# Fitting a helical minibinder to a β-strand surface

Exposed β-strands pose an awkward chemical problem: small nonpolar patches lie among charged side chains and backbone groups that are costly to strip of water. Here that surface belonged to the single-stranded DNA-binding protein of Mucilaginibacter, and the binder was a 64-residue, three-helix miniprotein. All structures were computed, and each outcome reflects a model's assessment of the interface rather than a measurement.

Target sequence: MEITGRLVADATVRAVNAEKNVTGFRVAVNRRYRSQGEQKEETAYIDCTYWRGDKIAPFLTKGMLVQLSGFMTAEPWVNRDGEPMASLRFRTDEINMLTPSAKKADKKAAQAGDKKGVLKPSEQFN

Starting binder: MSEFEREFEEFMREFREKLRAFLPPRPDRREEAERLFEQVKKQFYIAFGAGNLEFYLEVWRRLL

Modelled complex:
């Protein structure tokens, strides 16, 4: 099962036990379809987990487009007001990053640009 | 039969069982349960929108 979507925030890592970490992130998936001749758009938010390591987590940054393979479930829960809710969850087996990592790419570009920006205001024109 | 249809049916069956156990049947909560069921179904279709969403929505609407 495969989904494609964009990260709504940077991924996080948390310990499950002494030997296992999980990388967690949320993706937004857009649907485009026609209804009565009009193009419409709707969004699903999916809570993803990745159990095969945490080295990728710093590269999973807000706005990144990813293709994920794995397994989807839905989980009911109750909010603090006693109202029933449901969340989509995706257990991720493979992650394919379709856009460059903003944190690594931006970090390198920002360091170079900061040095050039201090010396020249030319970055504001590009 | 597509694996997509099999996965969808399994997904919805599992969620129905979880929801029934989590939110026992009560007349005053029936509309809430139905709303969640339809929302989850719709979100599943959105999540699989890469090239097959229109086909799946069309099939689903005709079966309902």
């Amino acid at each position: 099962m495969e989904i494609t979507g964009r990260l709504v925030a940077d991924a996080t890592v948390r310990a499950v036990n002494a030997e296992k970490n999980v990388t967690g992130f949320r993706v937004a998936v857009n649907r485009r379809y026609r209804s009565q001749g009009e193009q419409k758009e709707e969004t699903a938010y999916i809570d993803c987990t990745y159990w095969r390591g945490d080295k990728i987590a710093p590269f999973l940054t807000k706005g990144m487009l990813v293709q994920l393979s794995g397994f989807m479930t839905a989980e009911p829960w109750v909010n603090r007001d006693g109202e029933p809710m449901a969340s989509l969850r995706f257990r991720t087996d493979e992650i394919n990053m379709l856009t460059p990592s903003a944190k690594k790419a931006d970090k390198k570009a920002a360091q170079a640009g900061d040095k050039k920006g201090v010396l020249k205001p030319s970055e504001q024109f590009n | 039969m597509s694996e997509f249809e099999r996965e969808f049916e399994e997904f919805m069956r599992e969620f129905r069982e979880k929801l029934r156990a989590f939110l026992p049947p009560r007349p005053d909560r029936r509309e809430e349960a139905e709303r969640l069921f339809e929302q989850v179904k719709k979100q599943f279709y959105i999540a699989f929108g890469a090239g097959n969403l229109e086909f799946y929505l069309e099939v689903w609407r005709r079966l309902l």

The starting binder, the first lead, presented helices 1 and 2 to the target. Mutations were carried forward only when a design became the new lead.

## 1. R20K and L53I

R20K in helix 1 and L53I in helix 3 left performance in silico about level with the current lead. Neither original residue held a steady target contact, and the new Ile53 only grazed target Arg31. Binder Gln43 lost its packing against target Ala44, at no apparent cost.

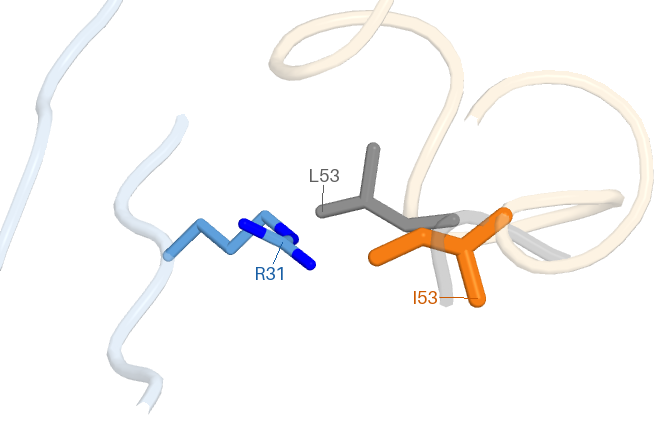
L53I beside target Arg31, with the old side chain gray, the new one orange and target residues blue. In every panel, a dashed line is a polar contact in that particular model; the discussion ignores those that don't recur across predictions.

## 2. K41R and F48Q

The helix 2 pair K41R and F48Q also roughly matched the current lead. Binder position 41 stayed off the interface. Phe48 had rested against target Met1, Glu2 and Ile3; glutamine kept the Met1 contact and hydrogen-bonded to the Glu2 backbone, perhaps offsetting the lost packing.

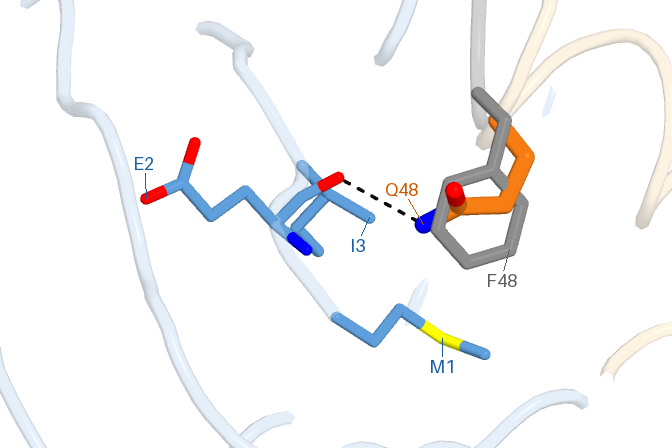
F48Q with target Met1, Glu2 and Ile3.

## 3. F15Y, L23F, L36P and I46F

Combining F15Y, L23F, L36P and I46F underperformed badly in silico. All four sites had touched the target, and the variant could not be placed reliably. Proline probably disrupted helix 2 where Leu36 had met target Pro84 and Met85, though the other mutations may have contributed.

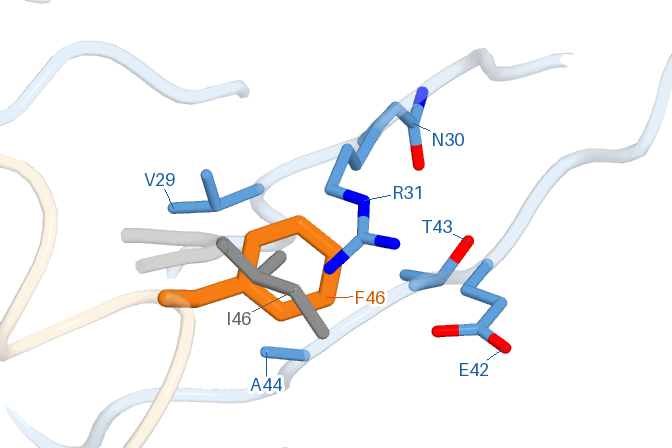
I46F among target Val29, Arg31 and Glu42 to Ala44.

## 4. F11E and F48Q

With F11E and F48Q, the design underperformed the current lead and had no dependable binding mode. Phe11 in helix 1 had covered target Met72, Thr73, Ala74 and Leu88. Since design 2 tolerated F48Q, the likelier problem was a carboxylate on this largely nonpolar patch.

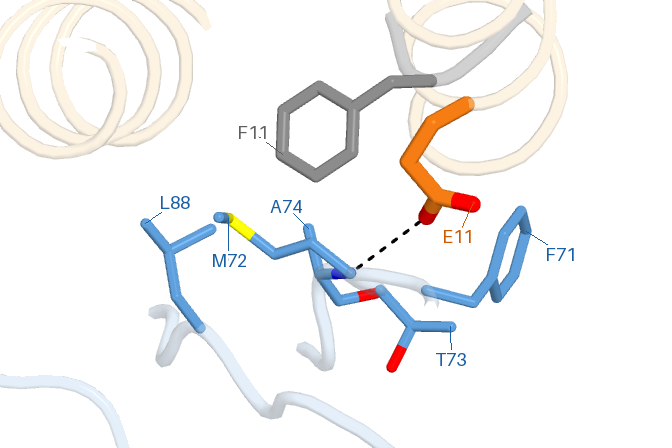
F11E with target Phe71 to Ala74 and Leu88.

## 5. R29P and I46L

R29P and I46L, both in helix 2, underperformed in silico. Binder Arg29 had no steady partner on the target, whereas Ile46 had fitted against target Val29, Arg31 and Glu42 to Ala44. Altered branching or a proline-distorted helix could explain the loss, but the new placement was too uncertain to tell.

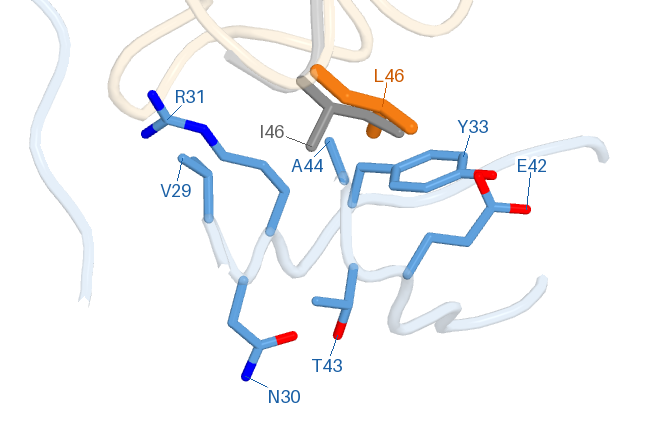
I46L near target Val29, Arg31, Tyr33 and Glu42 to Ala44.

## 6. F22Y and I46N

The design carrying F22Y and I46N underperformed by a wide margin, without a credible docking geometry. Asparagine put a polar amide at the binder's closely packed position 46, plausibly a costly group to bury. Tyrosine also added a hydroxyl to the ring that had lain against target Pro76, Trp77 and Val78.

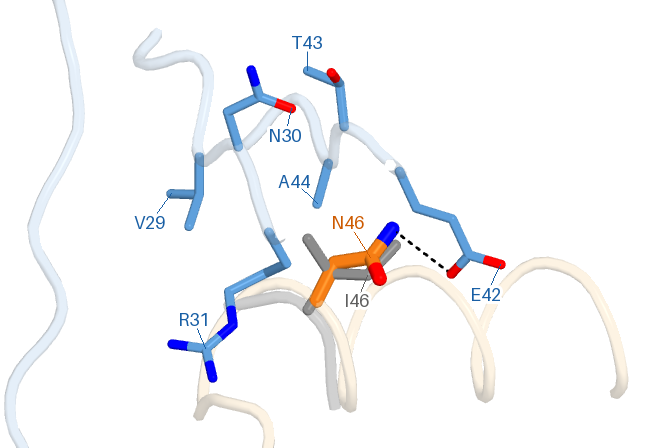
I46N with target Val29, Arg31 and Glu42 to Ala44.

## 7. F15H and F22Q

F15H and F22Q together underperformed the current lead in silico. Both helix 1 phenylalanines had contacted target Pro76, with Phe15 also reaching target Ala74 and Ala86. The more polar replacements presumably covered this nonpolar stretch poorly, although their contacts could not be established.

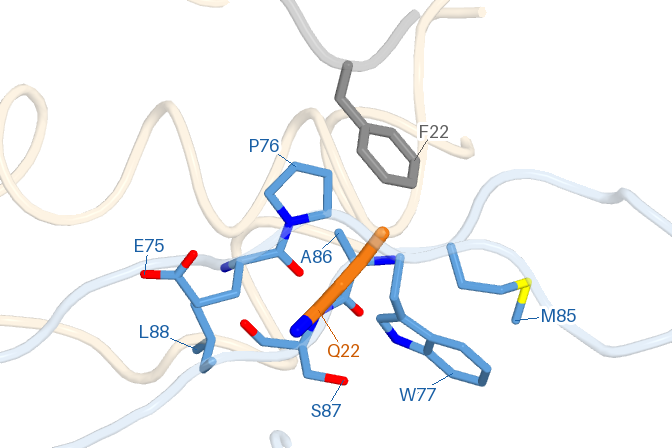
F22Q, laid onto the earlier design's pose, with target Glu75 to Trp77 and Met85 to Leu88.

## 8. Q43L and I46W

Introducing Q43L and I46W into helix 2 gave a design that underperformed, its position on the target unresolved. Binder Gln43 had touched target Ala44 and Leu88. Extra nonpolar bulk did not help here, and tryptophan may have been too large for the isoleucine's space.

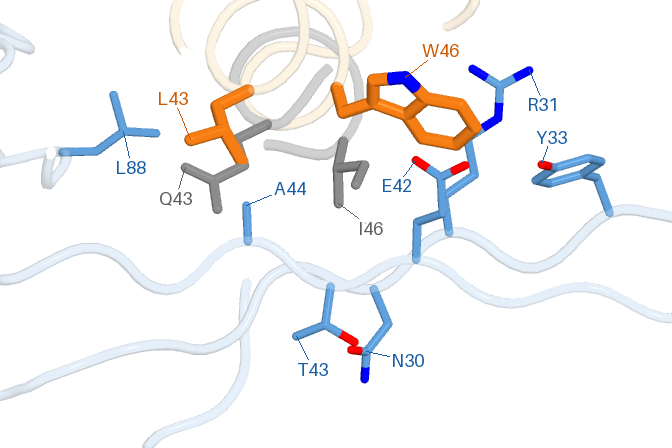
I46W and Q43L with target Arg31, Tyr33, Glu42 to Ala44 and Leu88.

## 9. K18Y and L57S

K18Y in helix 1 with L57S in helix 3 underperformed in silico and yielded no trustworthy complex. Binder Lys18 had formed a salt bridge with target Glu75 and a hydrogen bond to the target's Ala74 backbone. Tyrosine could not supply that charge, while serine at the noncontacting position 57 may have loosened the bundle.

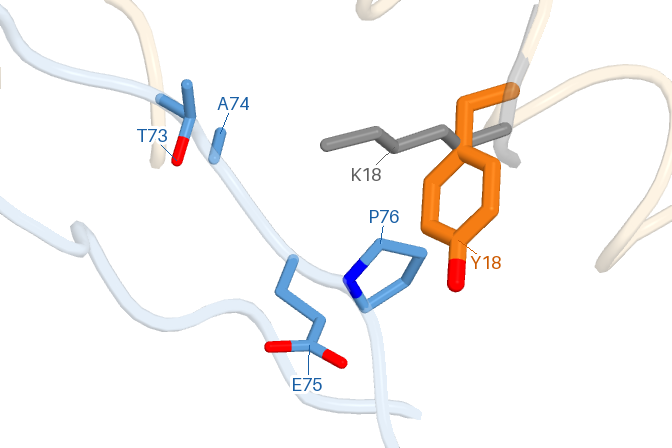
K18Y beside target Thr73 to Pro76.

## 10. F15Y, L23H, F48L and R61P

The set F15Y, L23H, F48L and R61P underperformed the current lead. It altered side chains that had met target Ala74, Pro84 and Met1, respectively, and put a proline in helix 3. With the docking uncertain, damage to the interface could not be separated from damage to the fold.

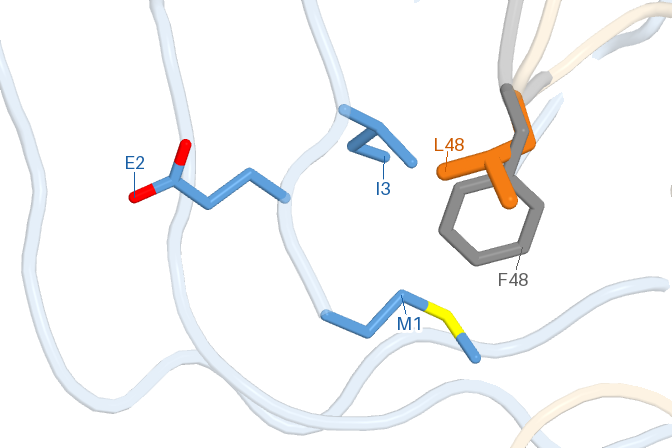
F48L with target Met1, Glu2 and Ile3.

## 11. K18Y and L19H

Pairing K18Y with L19H underperformed severely in silico, and no convincing arrangement emerged. The charge that paired with target Glu75 was again removed. Binder Leu19 had only brushed target Pro76, so histidine may instead have upset the packing of helix 1 within the binder.

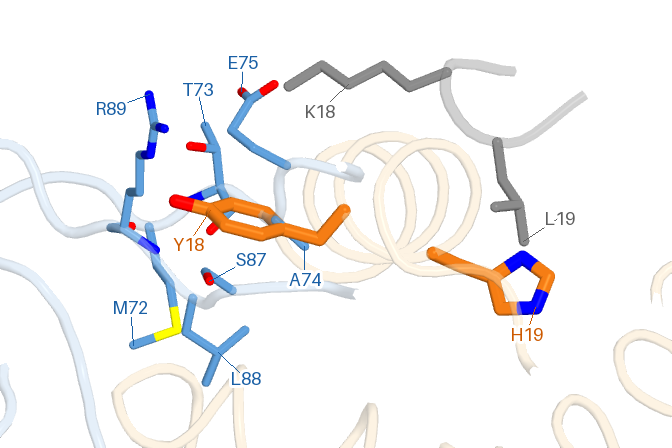
K18Y and L19H, laid onto the earlier design's pose, with target Met72 to Glu75 and Ser87 to Arg89.

## 12. F48Q and Y56M

F48Q with Y56M outperformed the starting binder in silico and became the current lead. Gln48 retained only target Met1 from the phenylalanine's partners, and position 56 in helix 3 made no steady contact before or after. The contacts did not explain the gain; comparison with design 2 hinted at a role for Met56, perhaps within the bundle.

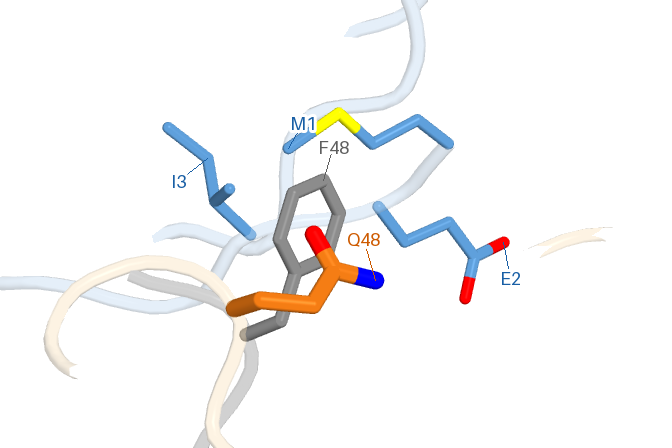
F48Q against target Met1, Glu2 and Ile3.

## 13. E32V and Y45L

Adding E32V and Y45L in helix 2 outperformed the current lead, and both were kept. Valine preserved the contact with target Pro84, plausibly suiting its nonpolar ring better than glutamate, and binder Arg26 now reached that proline too. Leu45 gave up the tyrosine's glancing contact with target Arg31. Neither mutation was tested alone.

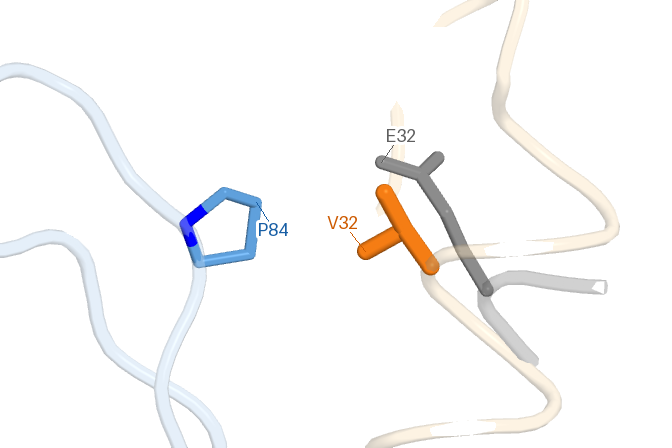
E32V beside target Pro84.

## 14. F11Y and V40E

F11Y with V40E underperformed heavily in silico. Yet Tyr11 kept the phenylalanine's contacts and added target Leu88, while Glu40 in helix 2 kept target Ala74 and added Ala86. Pressing a carboxylate against alanines, or burying a hydroxyl, probably cost more than the extra packing returned.

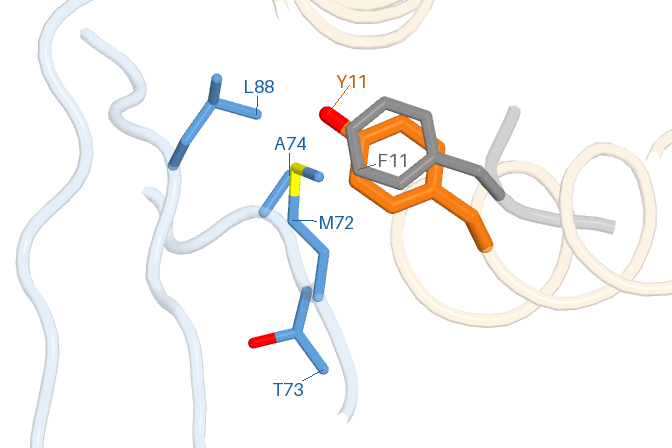
F11Y with target Met72, Thr73, Ala74 and Leu88.

## 15. F11L and A50P

F11L and the loop mutation A50P performed about on a par with the current lead and were not adopted. Leucine held target Thr73 and Ala74 but lost Met72, and binder Ala47 left target Ile46. In possible compensation, the binder's Gly49 backbone hydrogen-bonded to target Arg31, and binder Glu54 met target Ser35.

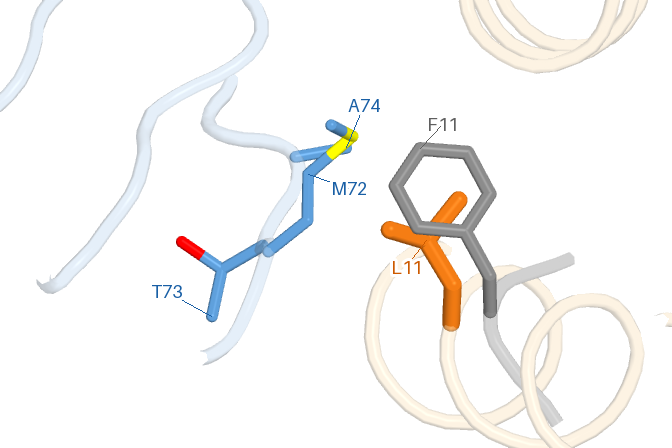
F11L with target Met72, Thr73 and Ala74.

## 16. F37Y and A50P

With F37Y in helix 2 alongside A50P, the design outperformed in silico and took over as the current lead. Position 37 remained off the interface, and Pro50, like alanine, only skimmed target Arg31. The hydrogen bond from binder Gly49 to that arginine appeared again, suggesting that proline shaped the loop. Binder Gln48 and Glu54 gained target Met72 and Tyr33, respectively, while binder Glu7 and Ala47 lost contacts. The credit belonged to the pair.

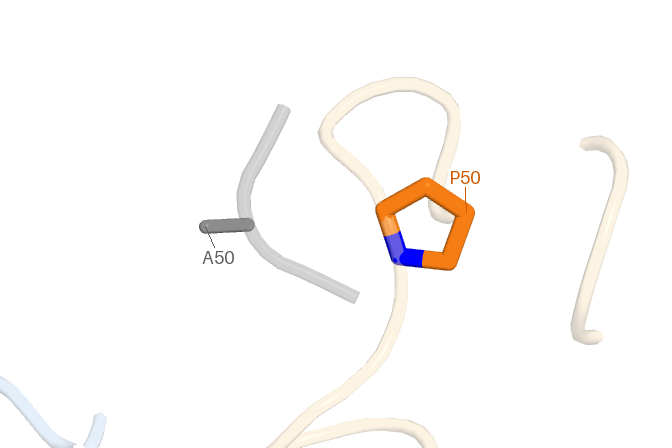
A50P, with the old binder laid onto the new pose and no target residue close enough to draw.

## 17. F8I, F11L, N52Q and L57D

Together, F8I, F11L, N52Q and L57D outperformed the current lead in silico, and all were carried forward. In helix 1, Leu11 kept target Thr73 and Ala74 but released Met72 and Leu88. Target Met1 gained a light touch from binder Ile8, packing from binder Phe4 and Glu7, and a hydrogen bond from Glu7 to its backbone. Smaller side chains may have let the helix settle there.

Gln52 in the loop made no steady contact, and Asp57 gave up the leucine's contact with target Tyr33. Binder Leu23 and Arg26 also left target Pro84, and binder Lys42 stopped packing against target Glu42, so the interface shifted too broadly to credit one mutation.

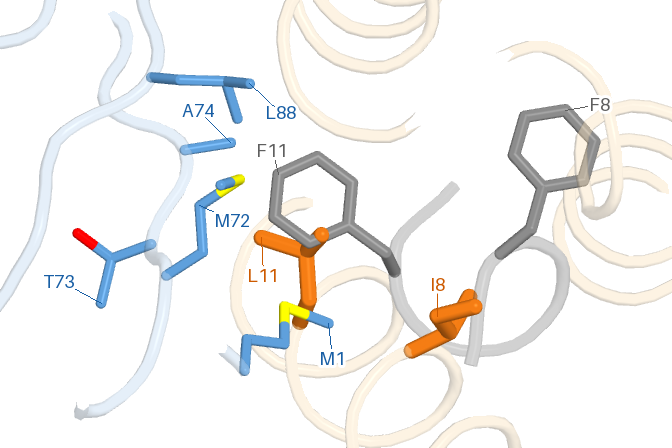
F11L and F8I with target Met1, Met72 to Ala74 and Leu88.

## 18. K18S, F22A, Q39M and Q43M

The combination of K18S, F22A, Q39M and Q43M greatly underperformed and could not be docked with confidence. Helix 1 lost the charge facing target Glu75 and the ring covering target Pro76 to Val78. In the current lead, Gln39 and Gln43 both hydrogen-bonded to the target backbone at Ala86, and Gln43 also at Leu88. Methionine lacks their amide, so several losses probably compounded.

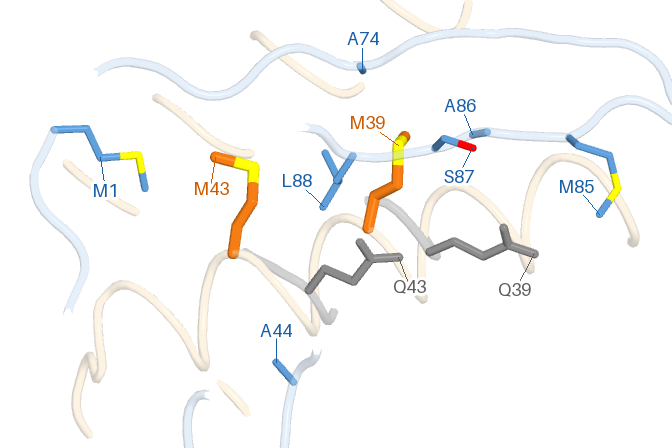
Q43M and Q39M with target Ala44, Ala74 and Met85 to Leu88.

## 19. F15L, Q39W, Q43V and I46T

F15L, Q39W, Q43V and I46T underperformed the current lead drastically in silico, leaving the binding mode undefined. The same glutamine amides were removed, leucine offered less cover for target Ala74 and Ala86, and threonine put a hydroxyl where isoleucine had met target Glu42 to Ala44. Any of these could have contributed.

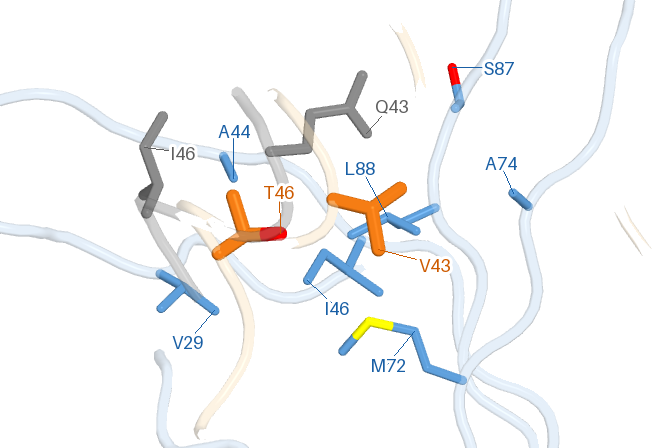
Q43V and I46T, laid onto the earlier design's pose, with target Val29, Ala44, Ile46, Ser87 and Leu88.

## What this target wants from a binder

Design 17 was the best overall, far outperforming the starting binder in silico with a confidently predicted interface. It carried F8I, F11L, E32V, F37Y, Y45L, F48Q, A50P, N52Q, Y56M and L57D.

Final binder: MSEFEREIEELMREFREKLRAFLPPRPDRREVAERLYEQVKKQFLIAQGPGQLEFMDEVWRRLL

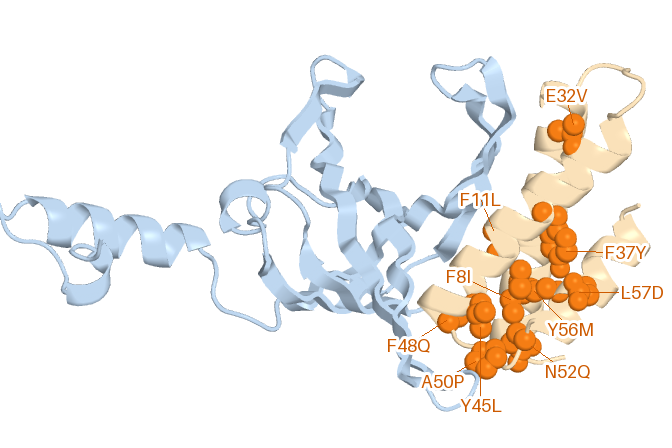
The final complex, with the target pale blue, the binder pale orange and side chains that differ from the start as orange spheres.

The predictions favored a nonpolar binder face: Leu or Phe at 11, Phe15 and Val40 around target Ala74; Phe22 over target Pro76 to Val78; Val32 and Leu36 against target Pro84; and Ile46 beside target Glu42 to Ala44. Every design replacing binder Phe15, Lys18, Phe22, Gln43 or Ile46 underperformed, although always with other mutations present.

The favored polar groups had specific partners. Binder Lys18 and Lys42 paired with target Glu75 and Glu42, while binder Glu7, Gln39, Gln43 and Gln48 hydrogen-bonded to the target backbone. Proline was accommodated at loop position 50. The predictions argued against proline in the helices, carboxylates at binder positions 11 and 40, and trading the amides at 39 and 43 for nonpolar side chains.